Q: One aspartate on the target is held between two heavy-chain arginines of the starting antibody Fv. The target is a land-plant P-type ATPase sequence from the A domain superfamily.

Target: MARLAPKAKILRDGKWNEKDASMLVPGDMISIKLGDIIPADARLLDGDPLKIDQSALTGESLPVTKGPGDGVYSGSTCKQGEMEAVVLATGVHTFFGKAAHLVDSINQVGHFQKVSTKR

Starting Fv: VH: EVQLVESGGSVVQPGRALRLSCAASGITINKVILYWVRQAPGKGLEWLGYIRPRRDKAYYADSVKGRFTISRDNSKNTLYLQMNSLRIEDTAVYYCAKDPVDLEDPLHPDEVWGQGTTVTVSS VL: QSVLTQPRSVSGSPGQSVTISCTGTSSDVVNYDSVSWYQQHPGKAPKFMIYDASDRPSGVPDRFSGSKSGNTASLIISGLQAEDEADYYCSSWDSSGTYVFGGGTQLTVL

Structure prediction before any mutation:
Amino acid sequence: MARLAPKAKILRDGKWNEKDASMLVPGDMISIKLGDIIPADARLLDGDPLKIDQSALTGESLPVTKGPGDGVYSGSTCKQGEMEAVVLATGVHTFFGKAAHLVDSINQVGHFQKVSTKR
Amino acid sequence: EVQLVESGGSVVQPGRALRLSCAASGITINKVILYWVRQAPGKGLEWLGYIRPRRDKAYYADSVKGRFTISRDNSKNTLYLQMNSLRIEDTAVYYCAKDPVDLEDPLHPDEVWGQGTTVTVSS
Amino acid sequence: QSVLTQPRSVSGSPGQSVTISCTGTSSDVVNYDSVSWYQQHPGKAPKFMIYDASDRPSGVPDRFSGSKSGNTASLIISGLQAEDEADYYCSSWDSSGTYVFGGGTQLTVL
């Protein structure tokens, strides 16, 4: 079983609320802080730079530093910092949720394809 | 539409202070991430720091920490770089830049740079 | 010493492809999948070309592409044109929580 975040801190109707991560859609604003499992592929907006543990996804043990403007992957873990972010992709549309791409792109871990967030 | 205009660069002696301004138009500075970058003559780019849009918390490169202060005045829509204890190695073109992330339109990143202002520190 | 290492110069002929590399220490590039690339013409401010290693901002032609393999990020310019002659910088957040630029690469078009 992968420990994906079952809940996320989401900004809806001007208020931060804790909701099931399954309710996230592209364009949602989320808050990421120490201890959180990143609930979706997201782009970092405003906050303190993060240390992100991607070992469950890539096998690489050293945390990476990410700041405003950077992308983060669903399933990684925040080890330091606090940042607001915008959801880019959820579920099967996340970089690692596309199982066929993992086989073909093993040396491209850390990249993710832009998923349309607009209709 | 979106423009960043730096000003305040001049020729100053070592040990003096100087304040640079970055006037923004077409955006609201407390809704975007702005940072300072400098480039010494014939050299590469050096990030200096930024200030969070919604807090008065700033981050600095080690090379300028303790000497430079980043601040903003929302009523004037202007970012500032206060440079104290200037050294000859601070001679550079100083740029103000908007991070591609826009807190009001985060799905459509757009990057903007000013044209720079020149600071010369010499005896 | 720059944390991000780039070749000092590269060259290519019009219509060809060139690759500019950006190599960090194991903690700065291999673990940072969010490398950005900037183009700078002489006397001008830099222009943002690539973010998150491979994404293009609006208005950047698709002949500019980025990739990452191991501890090296690459900017690939296909269909090389005369106006591509410029300096190119990679950038990333470093392990100390500050933002860093590579030393820069001068691209000469024939």

How is each edit judged?

A: Structures and outcomes all come from a prediction model, with nothing measured in a lab. Each variant is compared with the template, the best design so far. Numbering runs sequentially along each chain, not by an antibody scheme.

Q: What does light-chain Ser34 to Asn do in CDR-L1?

A: It is predicted to improve binding and enters the template. Serine rests against target Asp70. Asparagine keeps that contact and hydrogen-bonds to target Lys66 and the Gly71 backbone. Its longer reach apparently outweighs the loss of a salt bridge from light-chain Asp33 to that lysine.

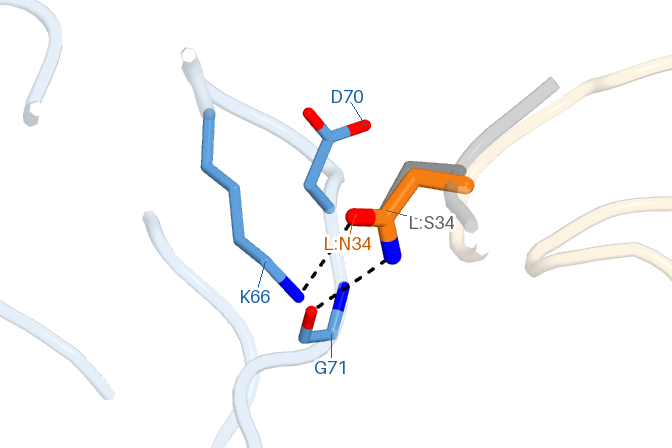
Light-chain Ser34 (gray) to Asn (orange), with target Lys66, Asp70 and Gly71 in blue. Only one of the repeated predictions is pictured each time, with dashes for its possible hydrogen bonds; the description keeps to bonds found in a majority of the models.

Q: And heavy-chain Ile33 to Pro in CDR-H1, with Arg54 to Ser in CDR-H2?

A: Predicted binding improves, and both are carried forward. Proline lies against target Leu45, whereas isoleucine meets Pro68. Serine trades arginine's salt bridges with target Asp46 and Glu84 for side-chain and backbone hydrogen bonds to Asp46. Neither edit can be credited alone.

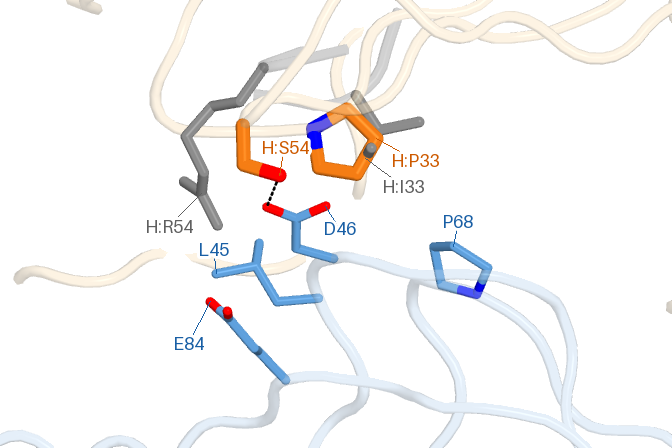
Heavy-chain Ile33 to Pro and Arg54 to Ser, with target Leu45, Asp46, Pro68 and Glu84.

Q: What about light-chain Tyr32 to His, Trp93 to Asn and Gly97 to Trp?

A: Together they are predicted to impair binding severely. In the template, light-chain Trp93 in CDR-L3 covers target Pro49, Gly67 and Pro68, while the other two make little contact. Losing that ring may matter, but the variant cannot be placed reliably.

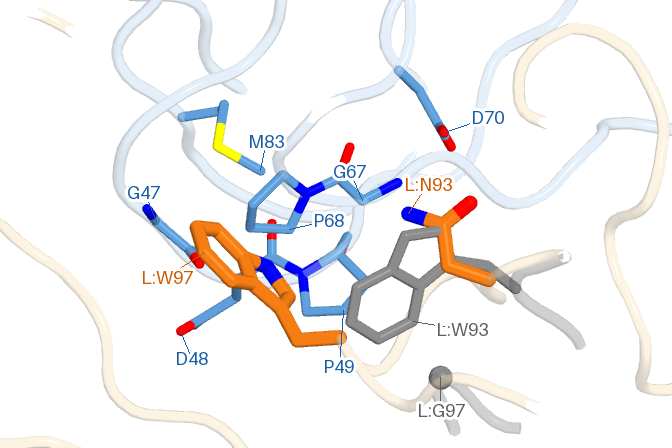
Light-chain Trp93 to Asn and Gly97 to Trp, overlaid on the template pose near target Pro49, Gly67 and Pro68.

Q: How does light-chain Asp33 to Asn fare?

A: Modelled binding is greatly impaired. The amide still touches target Tyr73 but loses the hydrogen bond to it, and light-chain Asn34 loses its bond to target Lys66. The charged carboxylate may help organize this polar patch.

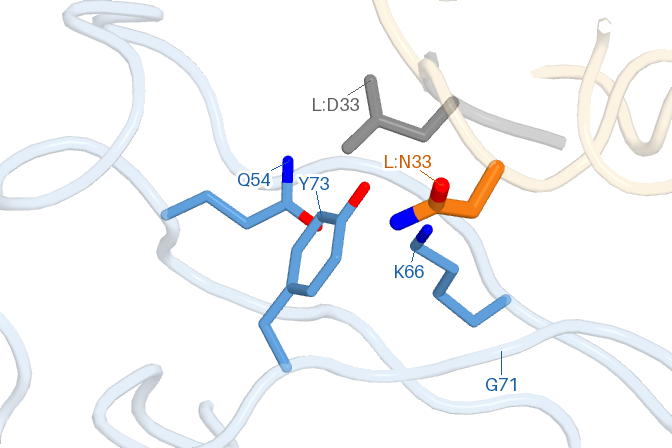
Light-chain Asp33 to Asn, with target Gln54, Lys66 and Tyr73.

Q: Suppose heavy-chain Tyr50 goes to Trp in CDR-H2?

A: That is predicted to impair binding. Either ring contacts target Pro68, but only tyrosine hydrogen-bonds to the target Gly47 backbone, which suggests that its hydroxyl is worth more than extra bulk.

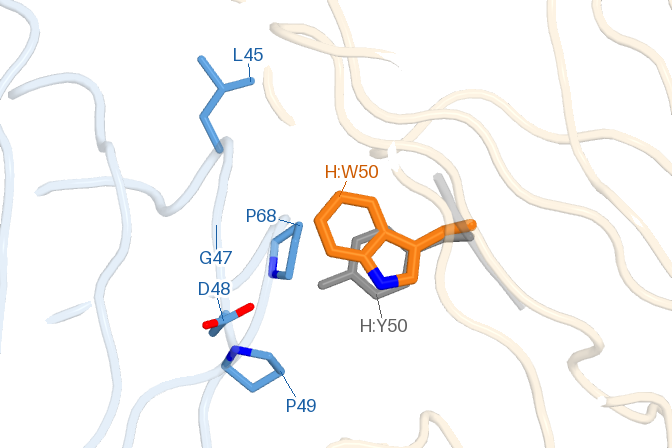
Heavy-chain Tyr50 to Trp, with target Gly47 and Pro68.

Q: And heavy-chain Pro33 to Tyr?

A: A large impairment of binding is predicted. Tyrosine adds hydrogen bonds to target Asp46 and the Leu45 backbone, yet heavy-chain Pro100 and Pro109 leave target Gly69 and Arg43, respectively. The bulky ring may gain its contacts at the expense of CDR-H3.

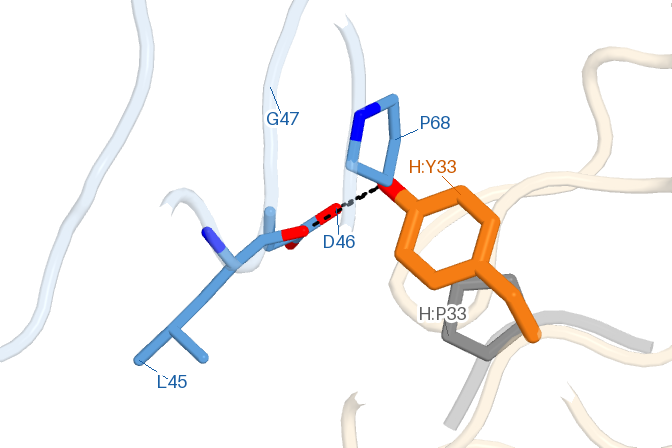
Heavy-chain Pro33 to Tyr near target Leu45, Asp46 and Pro68, with the template overlaid on the new pose.

Q: What happens with heavy-chain Pro100 to Asp in CDR-H3?

A: It is predicted to impair binding sharply. Aspartate forms a salt bridge with target Arg43 in place of proline's contact with Gly69, and heavy-chain Pro33 comes off target Leu45. In this template, the charge pair seems not to repay the lost packing.

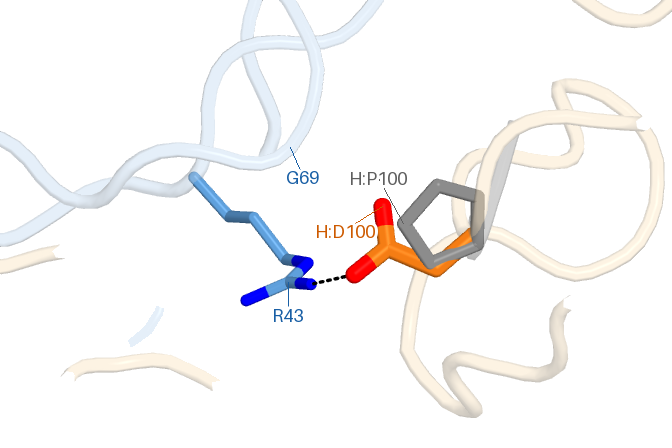
Heavy-chain Pro100 to Asp near target Arg43 and Gly69, with the template overlaid on the new pose.

Q: How about heavy-chain Pro53 to Lys, with light-chain Trp93 to Ile and Gly97 to Ser?

A: Predicted binding is badly impaired. Lysine pairs with target Glu84, but neighboring heavy-chain Ser54 loses its hydrogen bonds to target Asp46. The new isoleucine and serine both touch target Pro49, while tryptophan's contacts with Gly67 and Pro68 disappear. Either chain could be responsible.

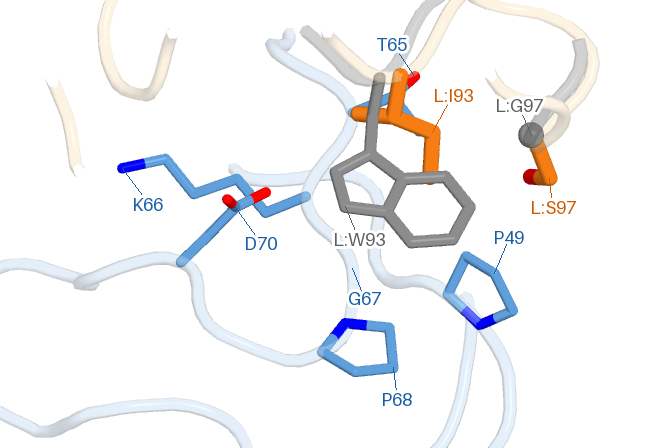
Light-chain Trp93 to Ile and Gly97 to Ser, with target Pro49, Thr65, Lys66 and Pro68.

Q: And heavy-chain Pro53 to Gly and Pro100 to Asp, with light-chain Asp94 to Thr?

A: This variant is predicted to improve binding and becomes the template. Glycine replaces packing against target Asp46 with a backbone hydrogen bond, and threonine's backbone bonds to target Thr65, which the old aspartate only grazes. Heavy-chain Arg52 exchanges its salt bridge with target Asp46 for one with Glu82. Heavy-chain Asp100, harmful alone, now has no stable contact, so its partners may offset or accommodate it.

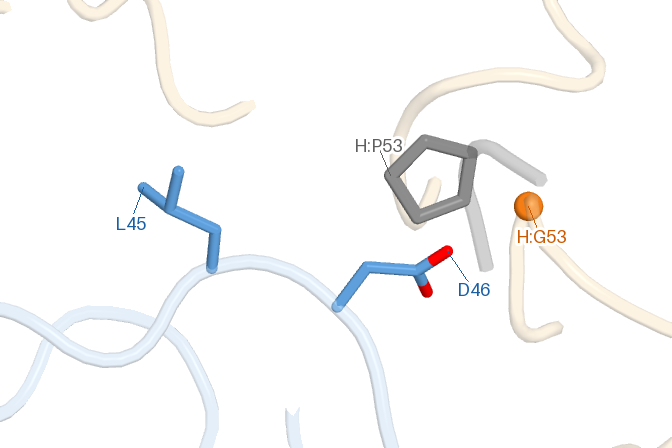
Heavy-chain Pro53 to Gly, with target Leu45 and Asp46.

Q: What if light-chain Asn34 returns to Ser?

A: The reversal is predicted to impair binding. Contact with target Asp70 stays, but the hydrogen bonds to Lys66 and Gly71 go, again pointing to the value of the longer amide.

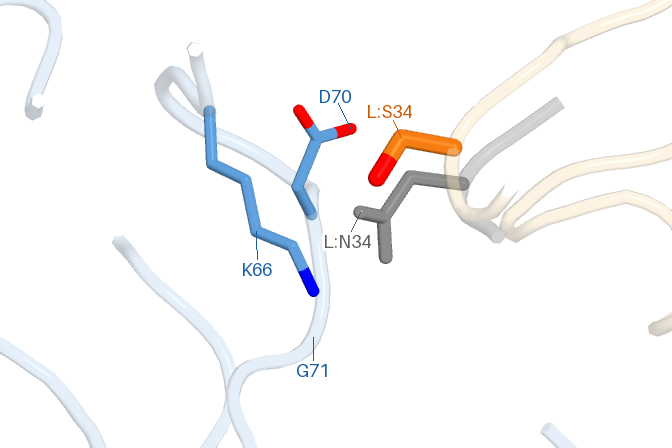
Light-chain Asn34 to Ser, with target Lys66, Asp70 and Gly71.

Q: What comes of heavy-chain Val101 to Ile and Pro109 to Gln in CDR-H3?

A: Predicted binding is about unchanged, so the template stays. Isoleucine keeps target Leu45 and also reaches Arg43, while glutamine adds a hydrogen bond to the target Gly69 backbone. The contacts do not explain why no gain follows.

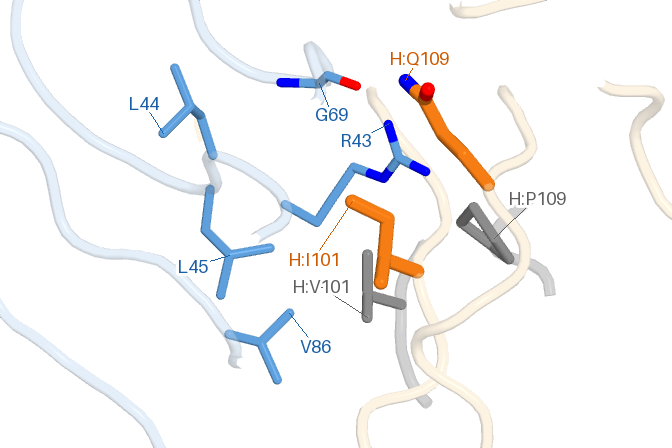
Heavy-chain Val101 to Ile and Pro109 to Gln, with target Arg43, Leu45 and Gly69.

Q: And light-chain Asn31 to Phe with Asp33 to Ser?

A: The pair is predicted to impair binding greatly. Hydrogen bonds to the target Thr65 backbone and Gln54 vanish, the pose shifts, and light-chain Asn34 lets go of target Lys66 and Gly71. The polar residues of CDR-L1 appear to depend on one another.

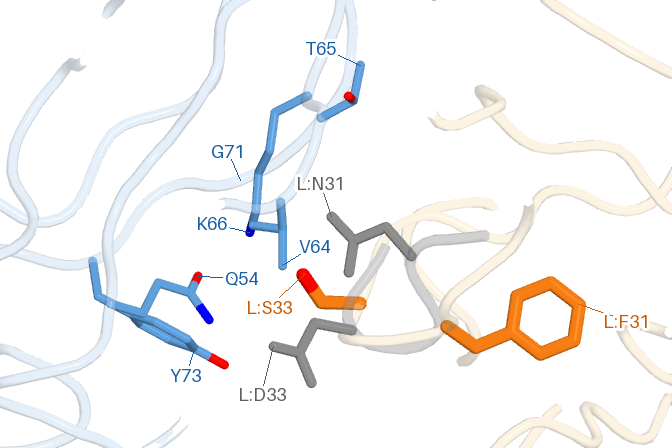
Light-chain Asn31 to Phe and Asp33 to Ser, with target Gln54, Thr65, Lys66 and Gly71.

Q: What about heavy-chain Pro33 to Ser, Tyr50 to Asn and Pro106 to Ser?

A: Binding is expected to be severely impaired. In the template these rings cover target Leu45, Pro49, Pro68 and Val86. Small polar groups probably suit that nonpolar surface poorly, though the variant has no trustworthy pose to confirm it.

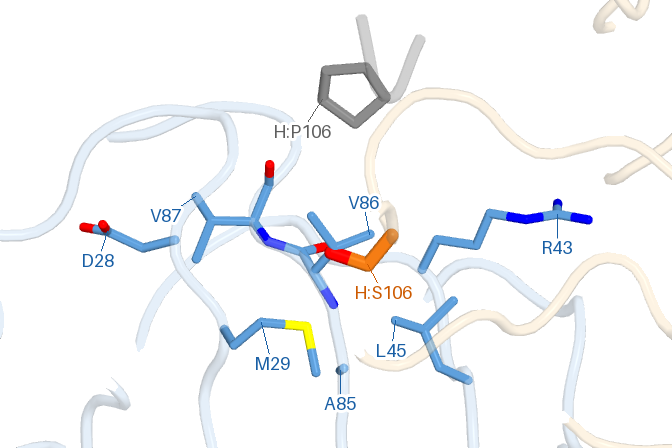
Heavy-chain Pro106 to Ser, overlaid on the template pose near target Met29, Leu45 and Val86.

Q: How does heavy-chain Tyr35 to Ile do in CDR-H1?

A: It leaves predicted binding much the same and is not kept. Tyrosine only brushes target Pro68 and isoleucine makes no lasting contact, so there seems little to lose.

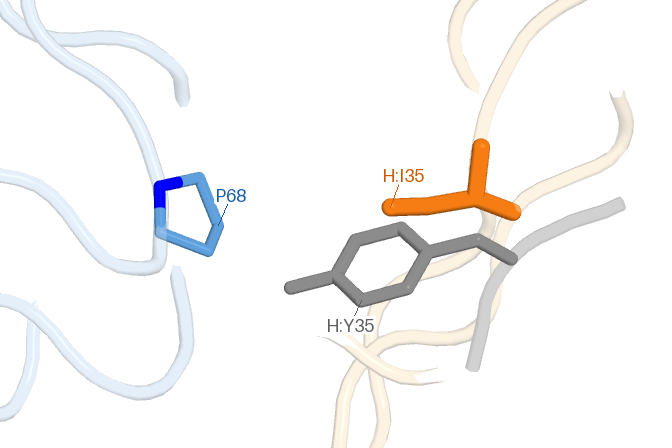
Heavy-chain Tyr35 to Ile, with target Pro68.

Q: And heavy-chain Ser54 to Asp and Leu103 to Arg, with light-chain Asp52 to Ser?

A: These edits are predicted to impair binding. The new aspartate sits near target Asp46 and Glu84, where repulsion is plausible. Arginine touches target Met29 as leucine does. In CDR-L2, serine removes a like charge near target Asp70 but loses a hydrogen bond to the Gly71 backbone. Their effects cannot be separated.

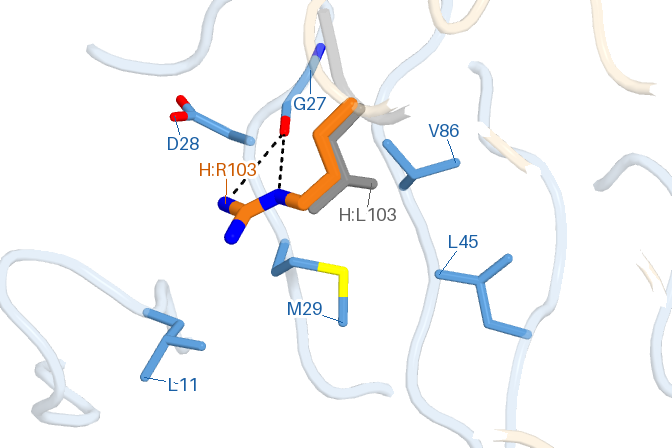
Heavy-chain Leu103 to Arg, with target Met29, Leu45 and Val86.

Q: What do heavy-chain Asp99 to Trp and light-chain Thr94 to Leu do?

A: No real change in binding is predicted, and neither is kept. Tryptophan picks up target Pro68 without evident benefit. Leucine preserves the hydrogen bond to target Thr65, presumably because it comes from the binder's backbone.

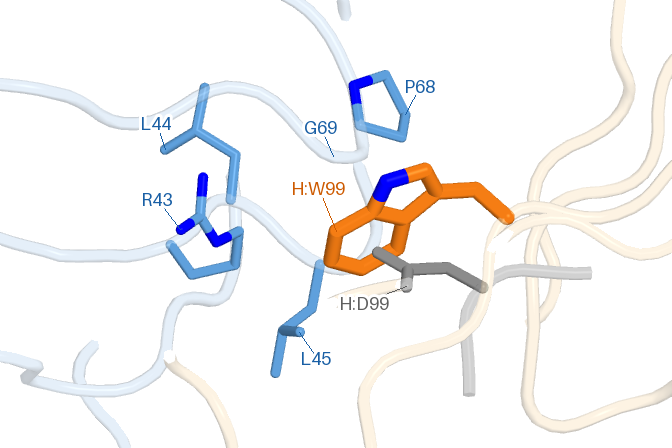
Heavy-chain Asp99 to Trp, with target Arg43, Pro68 and Gly69.

Q: Which design is best overall?

A: It carries heavy-chain Ile33 to Pro, Pro53 to Gly, Arg54 to Ser and Pro100 to Asp, plus light-chain Ser34 to Asn and Asp94 to Thr. Together these are predicted to improve binding greatly over the start, with a confidently modelled interface.

Final Fv: VH: EVQLVESGGSVVQPGRALRLSCAASGITINKVPLYWVRQAPGKGLEWLGYIRGSRDKAYYADSVKGRFTISRDNSKNTLYLQMNSLRIEDTAVYYCAKDDVDLEDPLHPDEVWGQGTTVTVSS VL: QSVLTQPRSVSGSPGQSVTISCTGTSSDVVNYDNVSWYQQHPGKAPKFMIYDASDRPSGVPDRFSGSKSGNTASLIISGLQAEDEADYYCSSWTSSGTYVFGGGTQLTVL

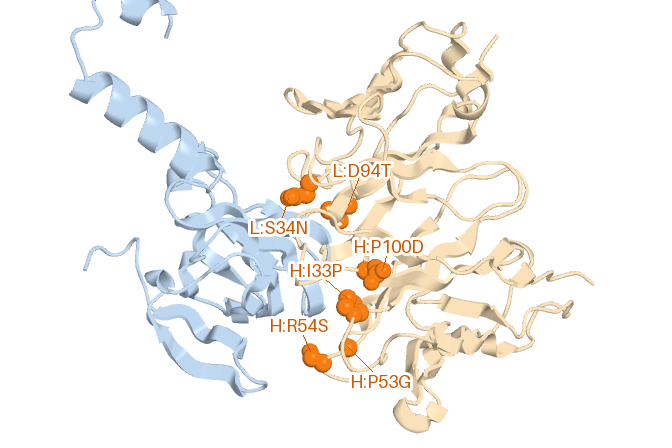
The final complex, with the target pale blue, the binder pale orange and changed side chains as orange spheres.

Q: So what does this target want from a binder?

A: The predictions favor a polar CDR-L1: light-chain Asn34 for target Lys66 and Gly71, a carboxylate at light-chain 33, and probably light-chain Asn31. Around target Asp46 they favor small hydrogen-bonding residues, heavy-chain Gly53 and Ser54, although neither is tested alone. Heavy-chain Arg52, Arg55 and Lys57 supply the positive charge for target Asp48 and Glu82.

Rings appear to suit the nonpolar surface: compact heavy-chain Pro33 on target Leu45, heavy-chain Pro106 on target Val86, and heavy-chain Tyr50 and light-chain Trp93 around target Pro49, with the tyrosine also bonding to the target backbone.

The predictions argue against bulky aromatics at heavy-chain 33, tryptophan at heavy-chain 50, removing CDR-L1 hydrogen bonds and, less certainly, placing an acid beside target Asp46. They favor judging each new contact by what it displaces, since an added salt bridge or hydrogen bond can accompany much weaker predicted binding.